Swapping side chains on a nanobody that grips a PDZ domain

The most distinctive residue of this site is a tryptophan, the only one in the target, in a loop that leads into a strand. The target is a PDZ domain-containing protein from Dorylaimia, and PDZ domains are best known for binding the tail ends of other proteins in a groove between a strand and a helix. The binder is a nanobody, a single antibody domain that reaches its target mostly through three loops, CDR1, CDR2 and CDR3. Every structure and every effect on binding described here is computed, taken from a prediction model's judgement of the interface; nothing was measured in a laboratory.

Target sequence: MSTTETVTVRMSRSDPSTIWGFRLHGGKEFSTPLVISKVTERSLSERAGLKEGDQVVSISGRSAASMFHKEAQEAIFACGDNVELVVQRY
Starting nanobody sequence: QVQLVESGGGLVQAGGSLRLSCAASGRTSDIVLVGWFRQAPGKEREFVAVVLSLLGNTDYAHSVKGRFTISRDNAKNTVYLQMNSLKPEDTAVYYCAVQDTGSEIGEYAYWGQGTQVTVSS

Residues are numbered sequentially along each chain, not by an antibody numbering scheme. The tryptophan is the target's Trp20. In the starting model, the binder's Ile105, in CDR3, packs against it and exchanges backbone hydrogen bonds with Trp20 and Phe22. CDR1 and CDR2 lie along the target's helix, touching Lys70, Gln73, Glu74 and Phe77. Each step below tries a swap on the best design so far, and the swap is kept only if the prediction improves.

Step 1. The swap is p.Leu52Glu + p.Leu55Lys, both in CDR2. With these two changes, the binder is predicted to hold the target much more firmly, and the pair is carried forward. Leu52 packs on the target's Glu74 and Phe77; Glu52 still does, although its negative charge now lies near that of Glu74. Leu55 packs on Glu74 and bonds to it through its backbone; Lys55 keeps the backbone bond, loses the packing and comes near the target's Arg62, another positive charge. These contacts do not explain so large a gain, and the two swaps arrive together, so neither can claim it.

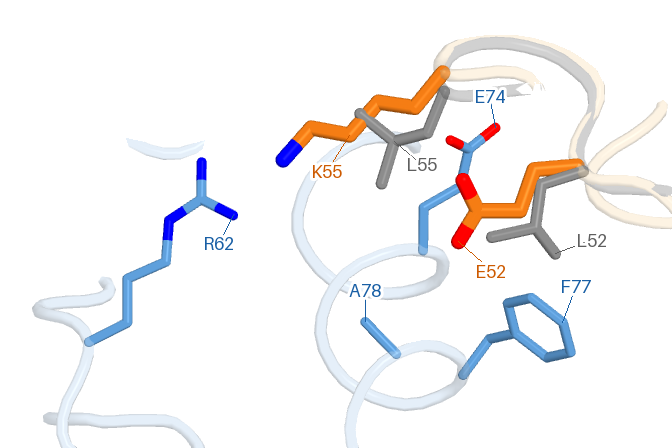
p.Leu52Glu + p.Leu55Lys near the target's Arg62, Glu74, Phe77 and Ala78, with the old side chains gray, the new ones orange and the target's residues blue. In every panel, a dashed line is a polar contact in that particular model; the text counts only contacts that most of the models share.

Step 2. The swap is p.Glu104Gln, in CDR3. Owing to it, the complex is predicted to strengthen, and Gln104 joins the best design so far. Glu104 packs on the target's Ile19 and Arg23 and hydrogen-bonds to Thr40. Gln104 does all of this and also touches Gly21. Glutamine is nearly the same size as glutamate but uncharged, which probably lets it fill the same place. Giving up a negative charge beside Arg23 might be expected to cost something, so the small extra contact is at best a partial explanation.

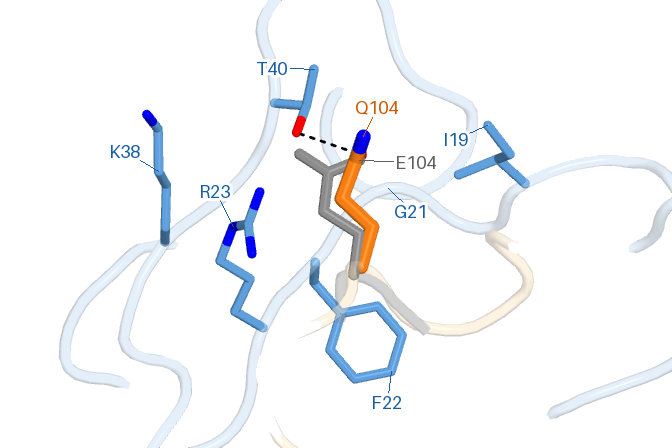
p.Glu104Gln beside the target's Ile19, Gly21, Phe22, Arg23, Lys38 and Thr40.

Step 3. The swap is p.Gly102Tyr, in CDR3. Compared with the best design so far, it is predicted to reduce affinity for the target, so Gly102 stays. The backbone hydrogen bond from position 102 to the target's Arg23 survives, but the new ring makes no contact of its own. Meanwhile three neighbors each lose one: Leu54 with Glu71, Gln99 with Gln73, and Gln104 with Arg23. A likely reason is bulk, since a large aromatic side chain replaces none at all and may unsettle the residues around it.

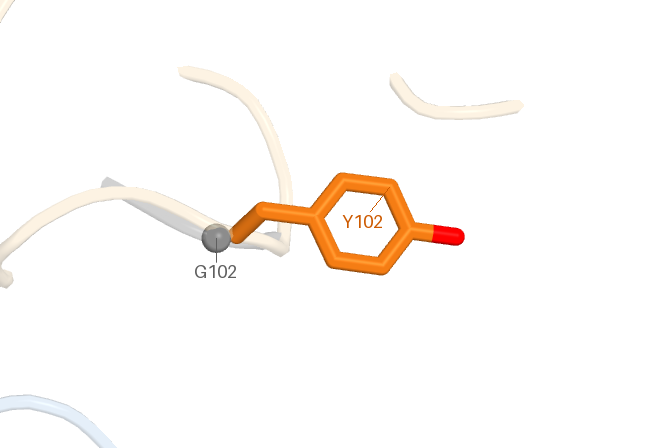
p.Gly102Tyr, with no target residue close enough to be drawn.

Step 4. The swap is p.Leu54Val, in CDR2. With it, the binder is predicted to hold the target about as firmly as before, and since nothing is gained, Leu54 stays. Leu54 packs on the target's Glu71 and Glu74 and bonds to Glu74 through its backbone. Val54 keeps that bond and the packing on Glu74, but touches Lys70 instead of Glu71. Both side chains are greasy and differ little in size, which fits the near-even result.

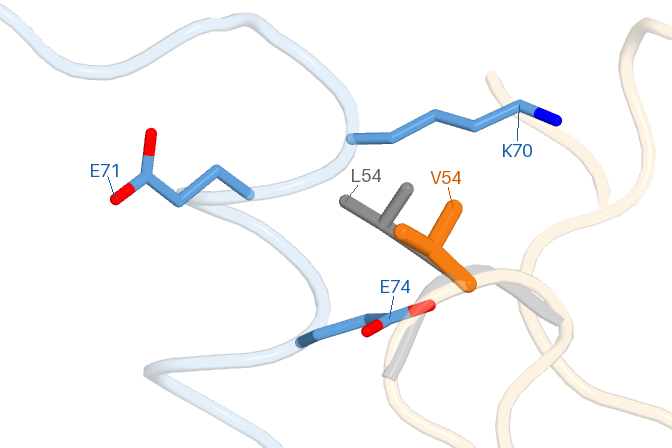
p.Leu54Val against the target's Lys70, Glu71 and Glu74.

Step 5. The swap is p.Val50Ile, in CDR2. Owing to it, the complex is predicted to weaken greatly, and Val50 stays. Valine and isoleucine both pack on the target's Phe77, so the direct contact looks unchanged. Elsewhere, Ile105 gains contact with Leu24, while Phe47 loses its packing on Pro16 and Gln99 its hydrogen bond to Gln73. Isoleucine is slightly larger, and the spot may have no room for the extra bulk, but the listed losses look modest for so large a drop.

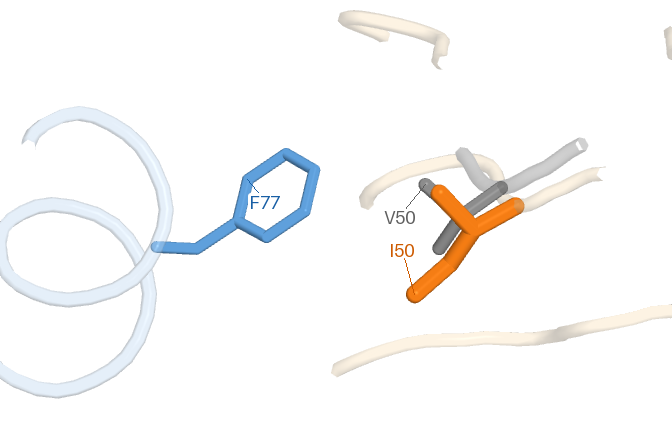
p.Val50Ile facing the target's Phe77.

Step 6. The swap is p.Ser29Tyr, in CDR1. Compared with the best design so far, it is predicted to reduce affinity for the target, and Ser29 is retained. Residue 29 reaches the target's Lys70 through a backbone hydrogen bond, and this remains with tyrosine in place. The large new side chain adds no contact to the target, while Gln99, over in CDR3, loses its hydrogen bond to Gln73. The added bulk seems to bring nothing in return, though how it affects Gln99 is not clear from the contacts.

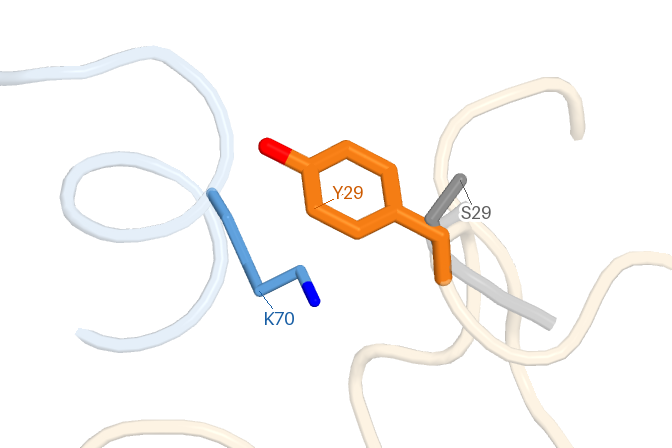
p.Ser29Tyr near the target's Lys70.

Step 7. The swap is p.Gly106Glu, in CDR3. With it, the binder is predicted to hold the target much less firmly, so Gly106 stays. Gly106 lies close to the target's Arg13, Ser17, Thr18, Ile19 and Trp20 but makes only slight contact. Glu106 does far more: it packs on Ile19 and Trp20 and hydrogen-bonds to the backbone of Trp20 and Gly21. Yet at the helix, Ser29 and Ile31 lose their backbone bonds to Lys70, and Glu52 loses its packing on Glu74. Phe47 and Asp59 pick up contacts with Ser17 and Pro16, but Asp59 also comes near the like-charged Asp81. Perhaps the larger side chain shifts the binder, trading one side of the interface for the other.

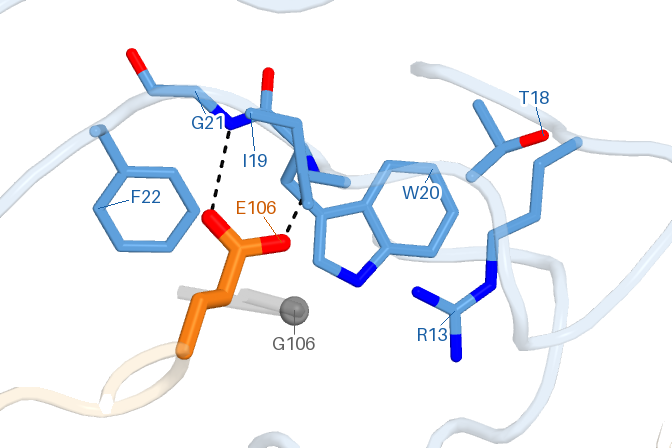
p.Gly106Glu among the target's Arg13, Thr18, Ile19, Trp20, Gly21 and Phe22.

Step 8. The swap is p.Glu52Tyr + p.Asp100Gly, one in CDR2 and one in CDR3. Owing to this pair, the complex is predicted to weaken greatly, and neither change is kept. Before the swap, Glu52 packs on the target's Glu74 and Phe77, and Asp100 only grazes Gln73. Afterward the model settles on no trustworthy arrangement, so there are no new contacts to compare. Tyrosine takes away the negative charge at position 52 and adds bulk, which may matter, but the blame cannot be divided between the two swaps.

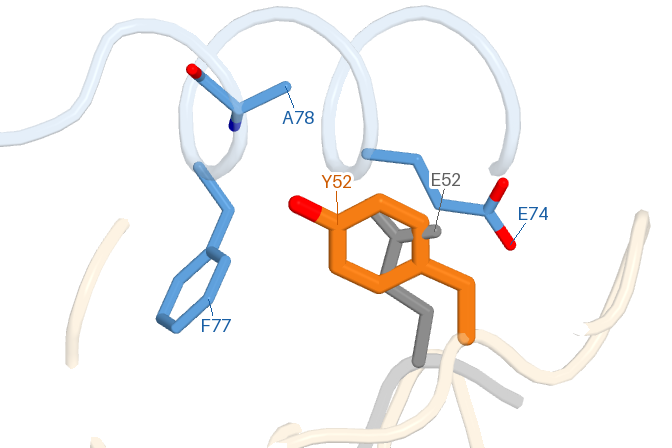
p.Glu52Tyr near the target's Glu74, Phe77 and Ala78.

Step 9. The swap is p.Ile105Leu, in CDR3. Compared with the best design so far, it is predicted to enhance affinity for the target, and Leu105 is carried forward. Ile105 shares backbone hydrogen bonds with the target's Trp20 and Phe22 and packs on both, as well as on Gln73 and Ile76. Leu105 keeps every one of these contacts and adds Leu24. The two side chains are equally greasy and equal in size but branch differently, so the gain plausibly comes from a better fit among the target's greasy residues.

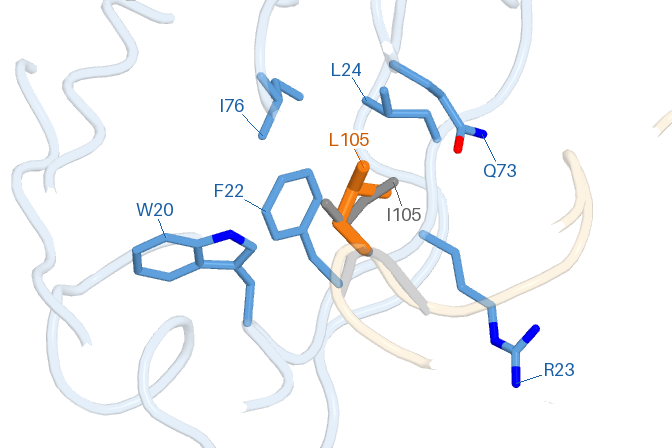
p.Ile105Leu among the target's Trp20, Phe22, Arg23, Leu24, Gln73 and Ile76.

Step 10. The swap is p.Ser53Thr, in CDR2. With it, the binder is predicted to hold the target just about as firmly, and Ser53 stays because there is no gain. Ser53 hydrogen-bonds to the target's Lys70 and, through its backbone, to Glu74. Thr53 keeps only the backbone bond. Around it, Val32 gains packing on Lys70 while Thr101 loses its own. Threonine is still small and polar, and the small gains and losses appear roughly to cancel.

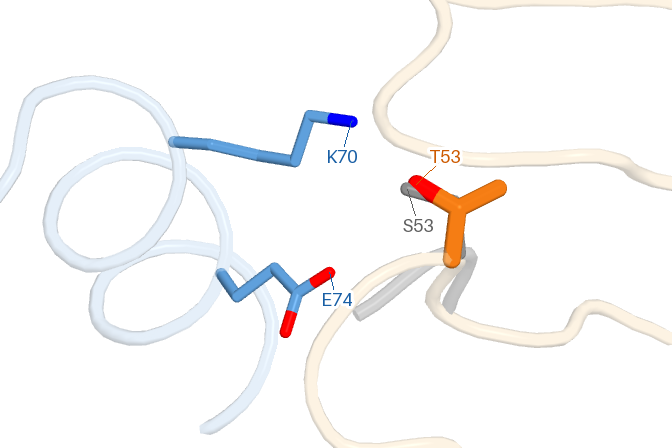
p.Ser53Thr near the target's Lys70 and Glu74.

Step 11. The swap is p.Ser53Gln + p.Gly106Val, in CDR2 and CDR3. Owing to this pair, the complex is predicted to weaken greatly, and both original residues remain. Ser53 starts with its bonds to the target's Lys70 and Glu74, and Gly106 with its light touch on the loop around Trp20. With the pair in place, no reliable arrangement emerges, so the fate of those contacts is unknown. Both new side chains are larger than the ones they replace, and crowding is a reasonable suspicion, but the two effects cannot be separated.

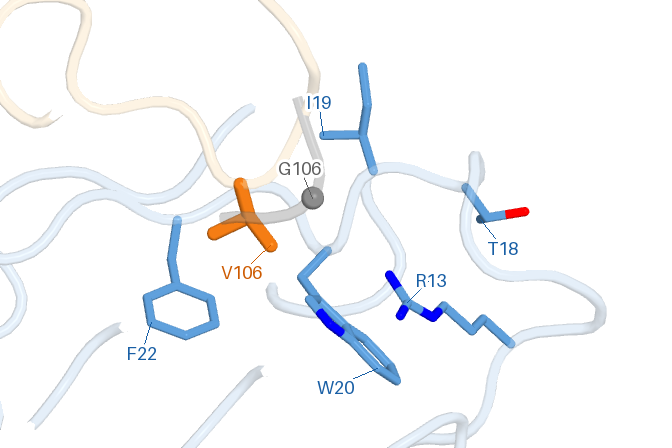
p.Gly106Val laid onto the earlier design's pose, near the target's Arg13, Thr18, Ile19, Trp20 and Phe22.

Step 12. The swap is p.Lys55Asn, in CDR2. Compared with the best design so far, it is predicted to reduce affinity for the target by a wide margin, so Lys55 stays. On paper the contacts look good: Asn55 keeps the backbone bond to the target's Glu74, gains another hydrogen bond to it, and no longer places a positive charge near Arg62. The only listed loss is the hydrogen bond between Gln99 and Gln73. Asparagine is shorter and uncharged, so the missing positive charge near the acidic Glu74 may count, but the contacts do not account for the size of the drop.

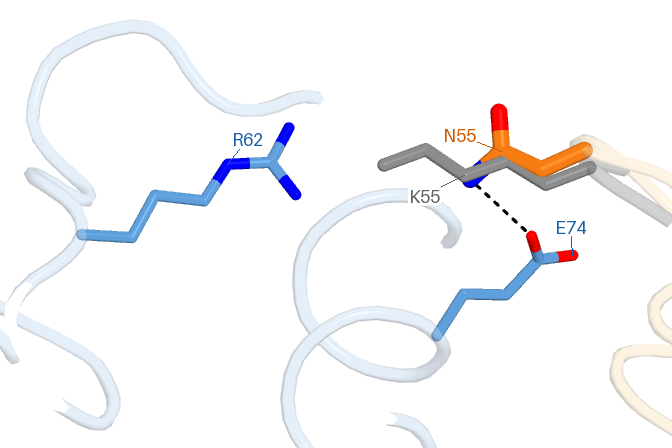
p.Lys55Asn near the target's Arg62 and Glu74.

Step 13. The swap is p.Ser29Arg + p.Asp100Leu, in CDR1 and CDR3. With these changes, the binder is predicted to hold the target much less firmly, and both are dropped. Arg29 keeps the backbone bond to the target's Lys70, and Val32 now packs on that lysine too. Leu100 gains a backbone bond to Gln73, but Gln99 and Thr101 both lose their hydrogen bonds to the same residue. Arginine also brings a positive charge toward Lys70, which may be unfavorable. Since the swaps come together, neither can be singled out.

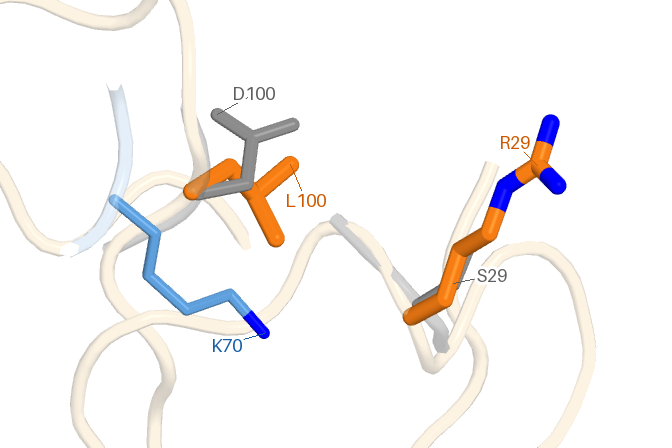
p.Ser29Arg + p.Asp100Leu, with the target's Lys70 drawn.

Step 14. The swap is p.Leu105Asp, in CDR3. Owing to it, the complex is predicted to weaken greatly, and Leu105 stays. Leu105 packs on the target's Trp20, Phe22, Leu24, Gln73 and Ile76 while sharing backbone bonds with Trp20 and Phe22. With aspartate there, the model finds no dependable arrangement. The likely reason is polarity: a short, charged side chain is poorly suited to a mostly greasy setting.

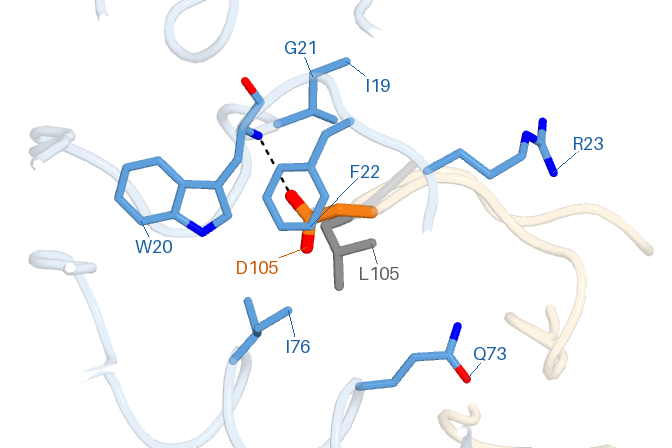
p.Leu105Asp near the target's Ile19, Trp20, Gly21, Phe22, Arg23, Gln73 and Ile76.

Step 15. The swap is p.Glu52His, in CDR2. Compared with the best design so far, it is predicted to reduce affinity for the target sharply, so Glu52 remains. Glu52 packs on the target's Glu74 and Phe77 despite sitting near Glu74's matching charge. Removing that charge might be expected to help, yet with histidine the model no longer settles on a credible arrangement. The known contacts do not explain why.

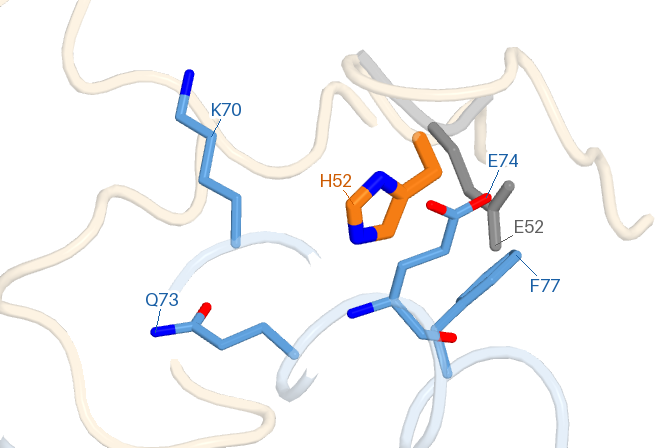
p.Glu52His near the target's Lys70, Gln73, Glu74 and Phe77.

Step 16. The swap is p.Ser53Thr + p.Asp100Gly, in CDR2 and CDR3. With both in place, the binder is predicted to hold the target less firmly, and neither is adopted. Thr53 again loses the hydrogen bond to the target's Lys70 and keeps the backbone bond to Glu74. Gly100 gains a backbone bond to Gln73, while Gln99 and Thr101 lose theirs to that residue; Val32 and Leu54 gain packing on Lys70. Because p.Ser53Thr alone leaves the prediction about level in this same design, the drop seems to come from p.Asp100Gly or from the combination.

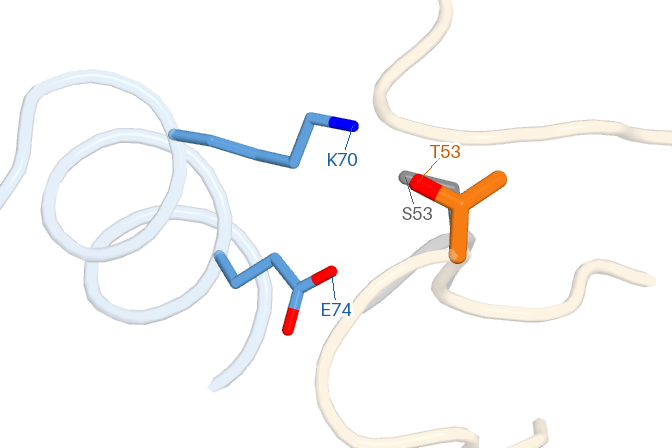
p.Ser53Thr near the target's Lys70 and Glu74.

The best design overall therefore carries p.Leu52Glu + p.Leu55Lys + p.Glu104Gln + p.Ile105Leu, and its predicted binding is far stronger than that of the starting nanobody.

Final nanobody sequence: QVQLVESGGGLVQAGGSLRLSCAASGRTSDIVLVGWFRQAPGKEREFVAVVESLKGNTDYAHSVKGRFTISRDNAKNTVYLQMNSLKPEDTAVYYCAVQDTGSQLGEYAYWGQGTQVTVSS

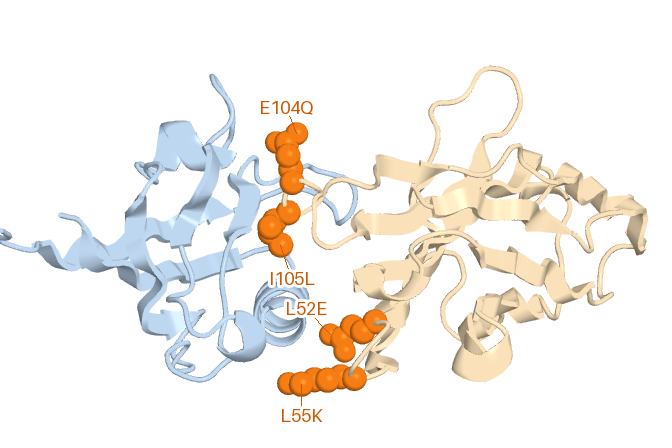
The whole final complex, with the target pale blue, the binder pale orange and the side chains that differ from the start shown as orange spheres.

What this target wants from a binder

The predictions favor a greasy, medium-sized side chain at binder position 105, set among the target's Trp20, Phe22, Leu24 and Ile76. Leucine does better than isoleucine there, and aspartate does badly. Nearby, position 104 favors a neutral glutamine that can bond to Thr40 and rest on Ile19 and Arg23.

Along the target's helix, the favored pair is glutamate at 52 and lysine at 55. Their individual shares of the gain are unknown, but later changes at either position are predicted to cost a great deal, even though the contacts do not show why. Position 50, against Phe77, favors valine over the slightly larger isoleucine. Position 54 accepts leucine or valine, and position 53 accepts serine or threonine.

What to avoid, as far as the predictions go, is added bulk at positions 29, 102 and 106. Tyrosine at 29 or 102 and glutamate at 106 each weaken the predicted complex on their own, even when the backbone bond at 29 or 102 survives or new contacts form at 106. Asp100 is best left alone, though more tentatively, because it was only ever changed alongside another residue. The broader lesson is that a new contact is no guarantee of a better design: a swap also has to leave the rest of the interface in place.